Our target was a surface-adhesin E family protein from an unclassified Sphingorhabdus, or possibly one domain of that protein. The site lay mostly across its strands and the neighbouring loops, where greasy side chains sat close to acidic and polar ones.

Here is the target's sequence: MRTFLIFLACLPSTSLASSRAPQADWRIVNWSDDVLLYVDHNSIQKSKSLVAYSAKIVFLKDASLSEVISQTEVRCDTRMSRNLKVSGVSKAGRTTAERASRVWRSVEAGTNVEREMQSVCM

And here is the nanobody we started from: QVQLVESGGGLVRTGGSLRLSCAASGSSVDYIYMKWYRQAPGLQREWIATITYYGLKFYASSVEGRFTGSRENEETVYLYLNNLEPEDTAVYYCEVRLDGSSRTYWGQGTQVTVSS

The predicted pose of the binder on its target:
Amino acid sequence: MRTFLIFLACLPSTSLASSRAPQADWRIVNWSDDVLLYVDHNSIQKSKSLVAYSAKIVFLKDASLSEVISQTEVRCDTRMSRNLKVSGVSKAGRTTAERASRVWRSVEAGTNVEREMQSVCM
Amino acid sequence: QVQLVESGGGLVRTGGSLRLSCAASGSSVDYIYMKWYRQAPGLQREWIATITYYGLKFYASSVEGRFTGSRENEETVYLYLNNLEPEDTAVYYCEVRLDGSSRTYWGQGTQVTVSS
Repeated sequence: MRTFLIFLACLPSTSLASSRAPQADWRIVNWSDDVLLYVDHNSIQKSKSLVAYSAKIVFLKDASLSEVISQTEVRCDTRMSRNLKVSGVSKAGRTTAERASRVWRSVEAGTNVEREMQSVCM
Repeated sequence: QVQLVESGGGLVRTGGSLRLSCAASGSSVDYIYMKWYRQAPGLQREWIATITYYGLKFYASSVEGRFTGSRENEETVYLYLNNLEPEDTAVYYCEVRLDGSSRTYWGQGTQVTVSS
């Protein structure tokens, strides 16, 4: 009589990743009298030093632009960033989107992406 | 300090094409956008195109389909003017806004003249 050893296979835990995009949580990271800069805190995804997130620029006084939203990645350890996708809304309400170049670039002092990085690389 | 130089204007016949350029110099900067405006004699300055640093493009209805903006590099934007008409005769200006700044800068303009 052979005893069968039943291996309890570790079933892969199906992560209940939301099938719905979470509501945005836009938090301001910089401002001036004519521009607001936000990061969507519900979009932040960290993997080691790589952080992906959505950012938004709101143009308060611009004649043609209302807002621009970017899907952005930064590498916190090397201070590098790139944009993956960009969308925008004109003051006339026209929307458009473009795939960004996805080229890694250094984060320069005084730029909007430096402010974003200071927020998301904590 | 930023200096802008428009170039590429000239005299062309109706139906012709031109390429305008706007080059920024004087500091190593990314811009949020470069915009094109034009001013015909006796008229107010008219916005015609916006090219963001991110590659988004917006056009006034009067030029959409005929004019195309593109970014050449960090400092230079083009405006391709196709199927030009006498009504496109104007001085063309660019405006730049630098990343992280509320200031904008203007060039001196380049003349476009379209003959019938």

The structures and binding changes you will hear about all came from a computer model judging predicted interfaces, and none was measured. I number residues straight along each chain, without an antibody numbering scheme.

At the outset, the nanobody's CDR1 loop lay against the target's Phe59 and Asp62. CDR2 covered a patch around target Leu65, Val86 and Thr96, while CDR3 reached target Asp34 and Asn112. A script chose the swaps, always in the binder, and each mutant was built on and compared with the best design so far, which I call the baseline.

The binder bearing Tyr33 to Leu in CDR1 and Tyr53 to Arg in CDR2 was predicted to engage the target more tightly than the starting design. Position 33 gave up a hydrogen bond to target Asp62, kept Phe59 and reached Leu65. Position 53, which had grazed target Arg105, now put a like charge near it. The greasy contact seemed the likelier benefit, though the swaps were not separated. This mutant became the baseline.

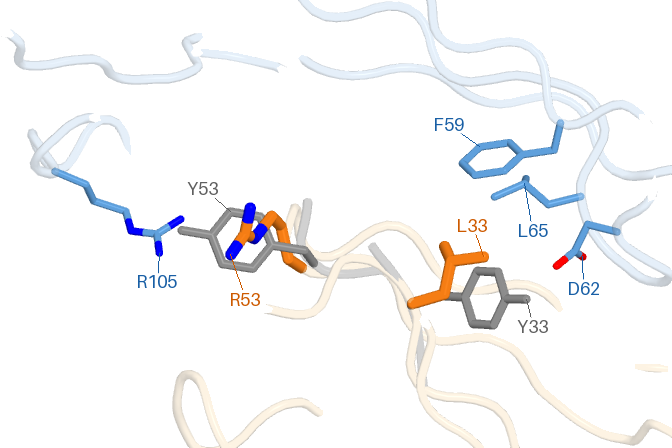
Tyr33 to Leu and Tyr53 to Arg, with old side chains in gray, new ones in orange, and target Phe59, Asp62, Leu65 and Arg105 in blue. Each close-up shows one of several predicted models, with close polar atoms joined by dashes; the text counts only contacts that most of the models share.

In our computational screen, Leu33 to His was predicted to weaken binding sharply. Histidine still lay against the target's Phe59 but lost Leu65. A polar ring was presumably a poor substitute for leucine between two hydrophobic partners, and the baseline stood.

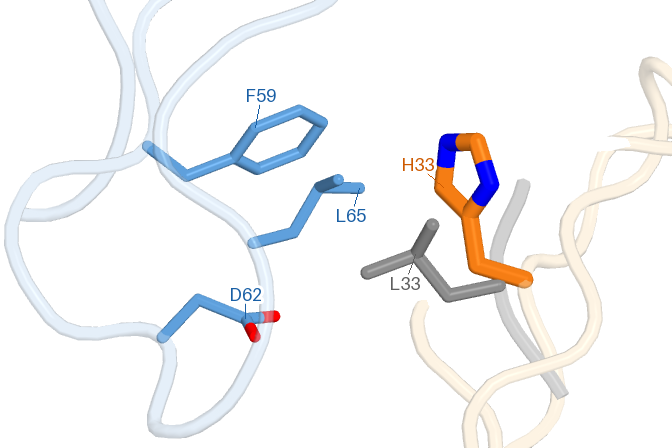
Leu33 to His, beside target Phe59, Asp62 and Leu65.

Relative to the baseline, Phe58 to Trp in CDR2 with Gly100 to Pro in CDR3 made a far poorer predicted binder. Phe58 had rested on the target's Leu65, Gly88, Val89, Ser90 and Thr96, while Gly100 skimmed target Gly110 and Asn112. The model could not place this mutant reliably, so either the larger ring or the stiffer loop might have been responsible.

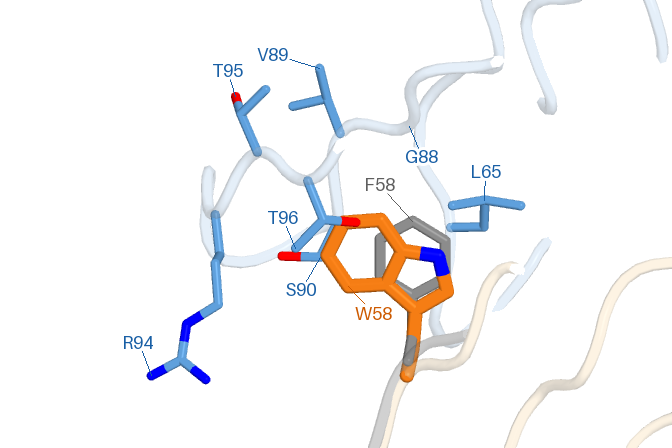
Phe58 to Trp, with target Leu65, Gly88, Val89, Ser90 and Thr96.

The Tyr54 to Leu mutant, changed in CDR2, was expected to keep roughly the baseline's affinity. Leucine held on to the target's Asn83 and Val86 and let go of Val68, while the binder's Ile32 regained an earlier contact with target Phe59. The aromatic ring looked dispensable, but with no clear advantage the swap was not adopted.

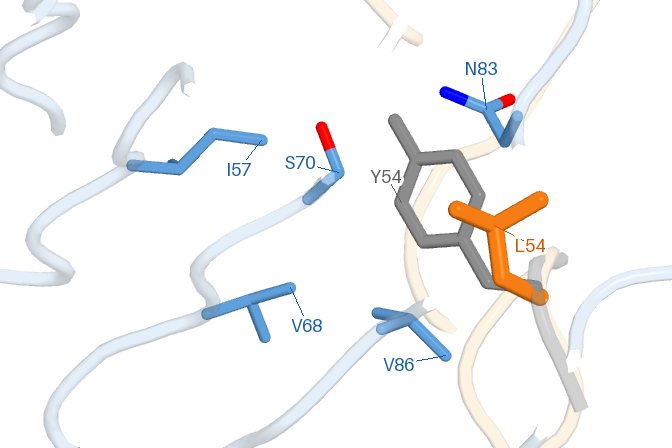
Tyr54 to Leu, near target Val68, Asn83 and Val86.

With Leu56 to Tyr in CDR2, modelled binding appeared greatly diminished. Leucine had nestled among the target's Val68, Val86, Ser87, Thr96, Ala97 and Glu98, and with tyrosine no dependable complex emerged. My reading is that this spot suited a compact hydrophobic side chain and could not take a long ring with a polar tip.

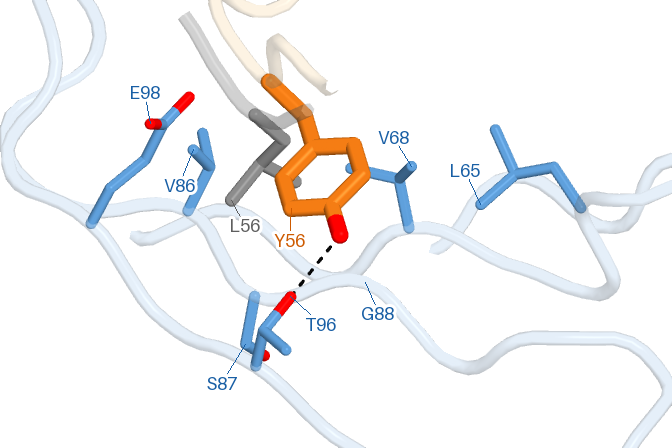
Leu56 to Tyr, among target Val68, Val86, Ser87, Thr96 and Glu98.

When the binder carried Thr50 to Ile and Phe58 to Leu, both in CDR2, it was predicted to bind much less strongly. Isoleucine lacked the hydroxyl that had hydrogen-bonded to target Ser64, and leucine offered less surface than the flat ring it replaced. Either loss could have mattered, but the docking was too uncertain to say.

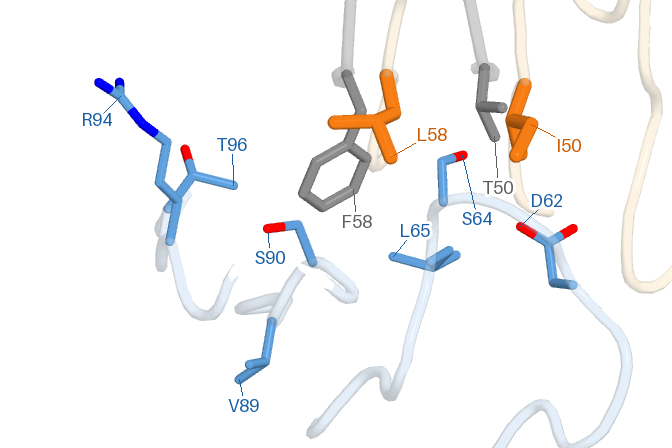
Thr50 to Ile and Phe58 to Leu, with target Ser64, Leu65, Ser90 and Thr96.

The binder bearing Gly100 to Arg engaged the target far less tightly than the baseline in the model. Yet arginine settled against target Gly110 and Thr111, where glycine had hardly made contact, and the binder's Asp99 gained a backbone hydrogen bond to target Asn112. The contacts did not explain the drop; perhaps the loop needed glycine's freedom to bend.

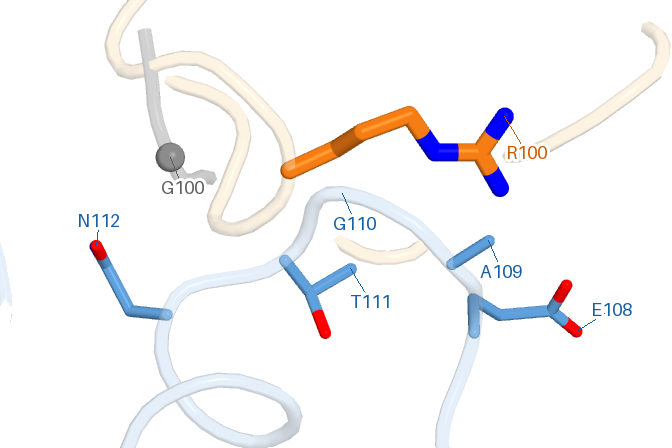
Gly100 to Arg, beside target Gly110, Thr111 and Asn112.

Our screen predicted that Ser102 to Gly, in CDR3, would strengthen binding greatly. Serine had only brushed target Asp34, and glycine only brushed Ser32 and Val35. But look at the neighbours: the binder's Gly100 gained a backbone hydrogen bond to target Asn30, its Arg97 met target Val35, and its Ile32 returned to target Phe59. Removing the side chain plausibly let the loop settle better. This became the baseline.

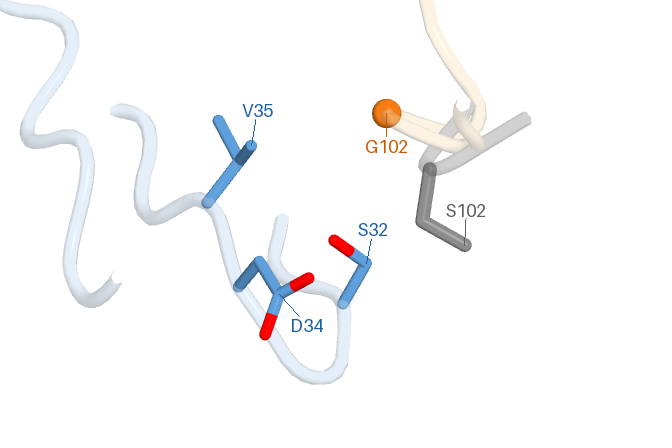
Ser102 to Gly, near target Ser32, Asp34 and Val35.

Against that baseline, Arg97 to Leu in CDR3 made a poorer predicted binder. Arginine had formed salt bridges with the target's Asp34 and Asp62 while lying along Val35 and Phe59. Leucine kept only Val35, which suggested that a greasy side chain alone could not serve this partly acidic surface.

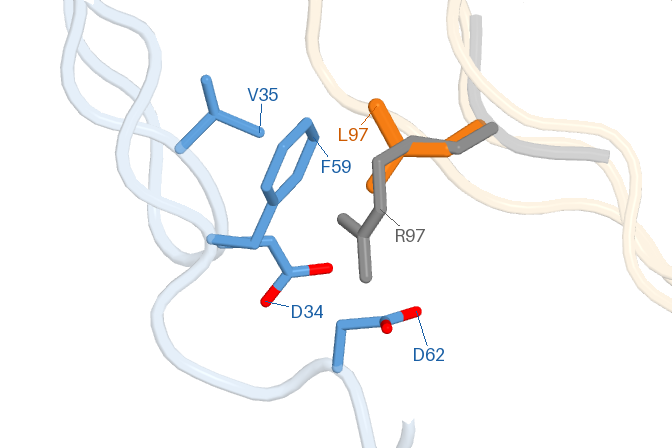
Arg97 to Leu, with target Asp34, Val35, Phe59 and Asp62.

The Gly100 to Arg mutant, now built alongside Gly102, was expected to lose a great deal of affinity. The backbone hydrogen bond to target Asn30 disappeared, and arginine merely skirted the target loop from Glu108 to Thr111. The binder's Phe58 and Arg97 also lost touch with target Thr96 and Val35, respectively. Two backgrounds now argued for keeping glycine here.

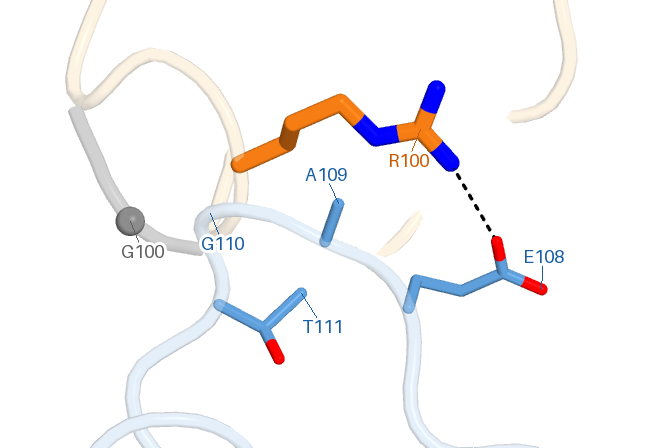
Gly100 to Arg, with the old binder laid onto the new pose, near target Glu108, Ala109, Gly110 and Thr111.

In the presence of Tyr54 to Leu, also revisited alongside Gly102, predicted binding appeared enhanced. Both side chains touched the target's Asn83 and Val86, so the contacts offered no explanation. Notice that a swap that had been neutral earlier helped in this setting. It joined the baseline.

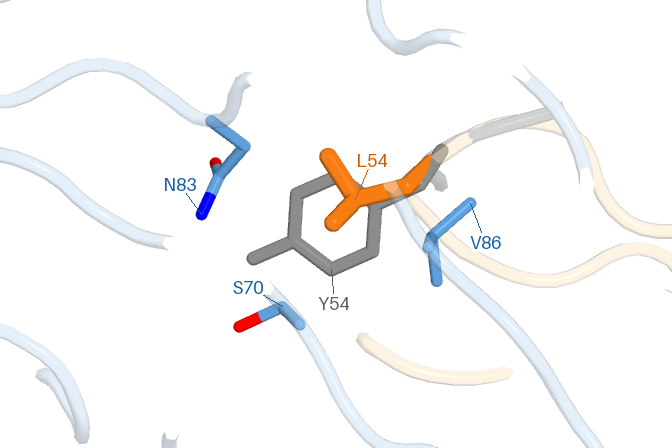
Tyr54 to Leu, beside target Ser70, Asn83 and Val86.

Given Thr50 to Tyr and Leu56 to Ser, the binder was predicted to bind far less strongly. One swap put a bulky ring where threonine had bonded to target Ser64, and the other removed the hydrophobic bulk lying against target Val86 and Thr96. No trustworthy arrangement was found, and I could not divide the blame.

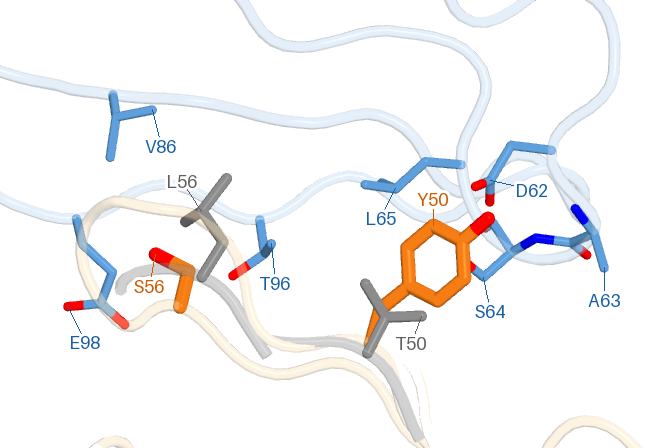
Thr50 to Tyr and Leu56 to Ser, with the mutant laid onto the earlier design's pose, near target Ser64, Val86 and Thr96.

The binder bearing Leu54 to Phe and Asp99 to Gly was computed to engage the target about as tightly as the baseline. Phenylalanine kept target Val86 and traded Asn83 for Ile57 and Val68. In CDR3, glycine lost both of aspartate's hydrogen bonds to target Asn112, but the binder's Asp30 picked up one to that residue's backbone. Gains and losses may have cancelled, and the baseline stayed.

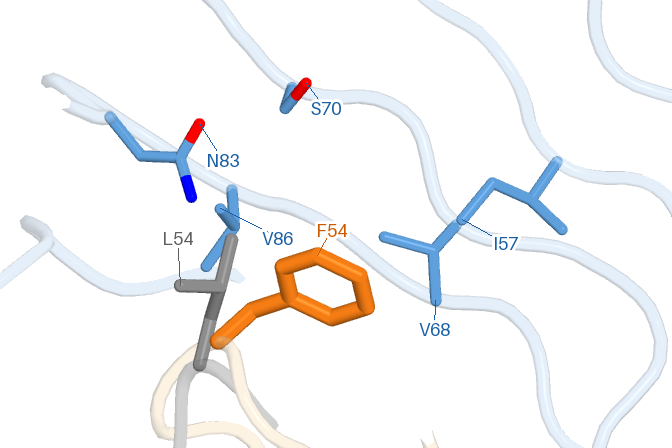
Leu54 to Phe, among target Ile57, Val68, Asn83 and Val86.

In the screen, Val29 to Phe in CDR1 with Leu54 to Ile was predicted to weaken binding severely. Valine had rested on target Thr111, whereas phenylalanine found no lasting partner. Isoleucine kept target Val86 but missed Asn83. Both remained hydrophobic, so shape was a possible culprit at either position.

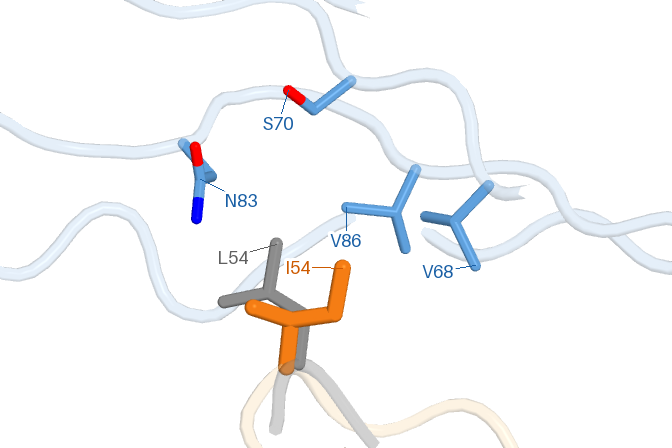
Leu54 to Ile, near target Val68, Asn83 and Val86.

Compared with the baseline, Arg53 to Ile with Asp99 to Ser gave a much poorer predicted binder. Position 53 lost its faint contact with target Asn83, and serine only grazed target Asn112, without aspartate's hydrogen bonds. It is tempting to blame those bonds, but the mutant with Gly99 had lost them too and held level, so the cause stayed open.

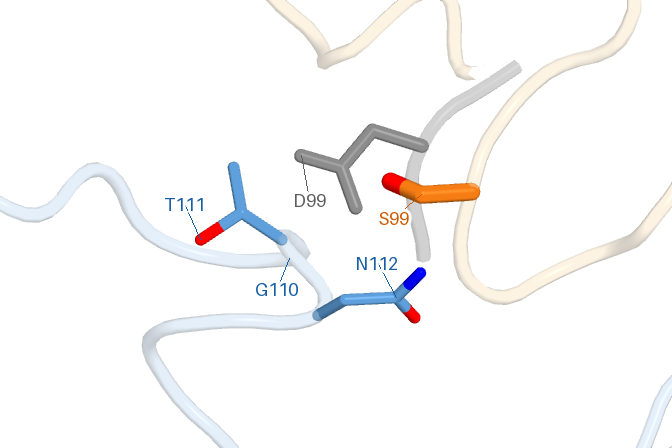
Asp99 to Ser, beside target Gly110, Thr111 and Asn112.

The mutant combining Thr52 to Gly and Leu56 to Arg, both in CDR2, was expected to lose substantial affinity. Thr52 had only lightly touched target Leu65 and Val68, while Leu56 had been well embedded. Arginine might in principle have paired with target Glu98, but the model found no convincing placement. That fitted a preference for leucine at 56, although the glycine could have contributed.

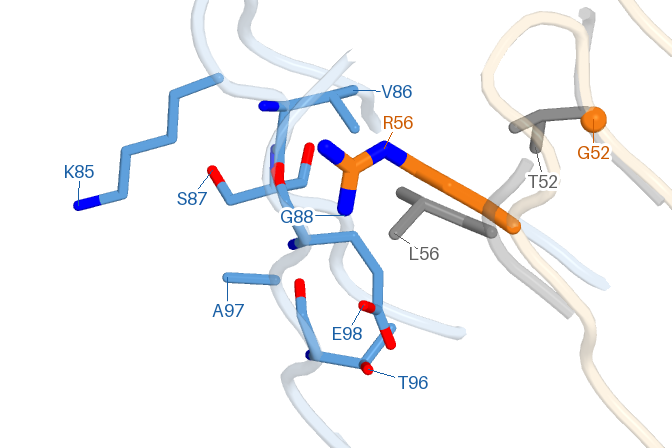
Thr52 to Gly and Leu56 to Arg, with the mutant laid onto the earlier design's pose, near target Val86, Thr96 and Glu98.

With Leu33 to Ile and Arg97 to Lys, modelled binding appeared diminished. Isoleucine kept target Phe59 but lost Leu65. Lysine kept the salt bridge to target Asp34 and the contact with Val35, but lost Phe59. Each conservative swap thus shed a hydrophobic contact, and either could have been the cost. The baseline was retained.

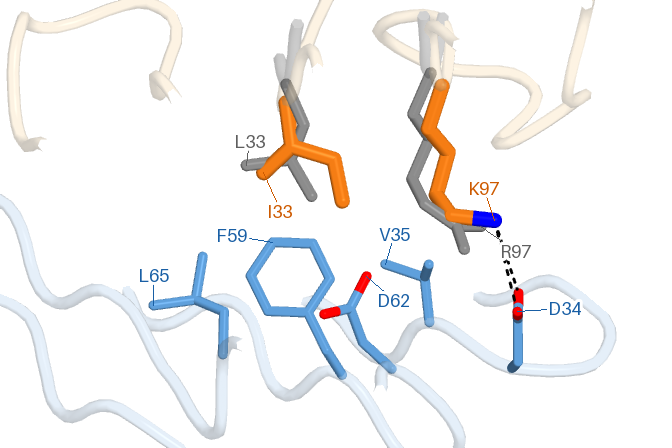
Leu33 to Ile and Arg97 to Lys, with target Asp34, Val35, Phe59 and Leu65.

The best design overall therefore carried Tyr33 to Leu, Tyr53 to Arg, Tyr54 to Leu and Ser102 to Gly. It was predicted to bind far better than the starting nanobody, with a confidently modelled interface.

Here is its sequence: QVQLVESGGGLVRTGGSLRLSCAASGSSVDYILMKWYRQAPGLQREWIATITRLGLKFYASSVEGRFTGSRENEETVYLYLNNLEPEDTAVYYCEVRLDGSGRTYWGQGTQVTVSS

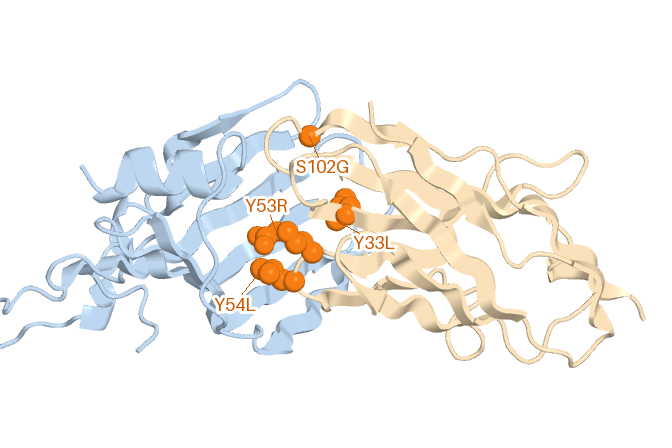
The whole final complex, with the target in pale blue, the binder in pale orange, and side chains that differ from the start as orange spheres.

So what did this target want from a binder? The predictions favored well-fitted hydrophobic side chains: the binder's Leu33 across target Phe59 and Leu65, its Leu56 against target Val86 and Thr96, and its Leu54 beside target Asn83 and Val86, though position 54 could also take a ring. The binder's Phe58, on the target strand around Gly88, and its Thr50, bonded to target Ser64, looked worth keeping, although they were only ever changed in pairs of swaps.

For the target's acids, the best model used positive charges, with the binder's Lys35 at target Asp62 and its Arg97 at target Asp34, where the arginine also lay along target Val35 and Phe59. In CDR3, the predictions favored glycine at 100 and 102, probably to let the backbone approach target Asn30. The binder's Asp99 bonded to target Asn112 but was not shown to be essential. The things to avoid, by these predictions, were a polar ring at 33, a bulky ring at 56, an uncharged greasy residue at 97, and a long side chain at 100, even one that added contacts.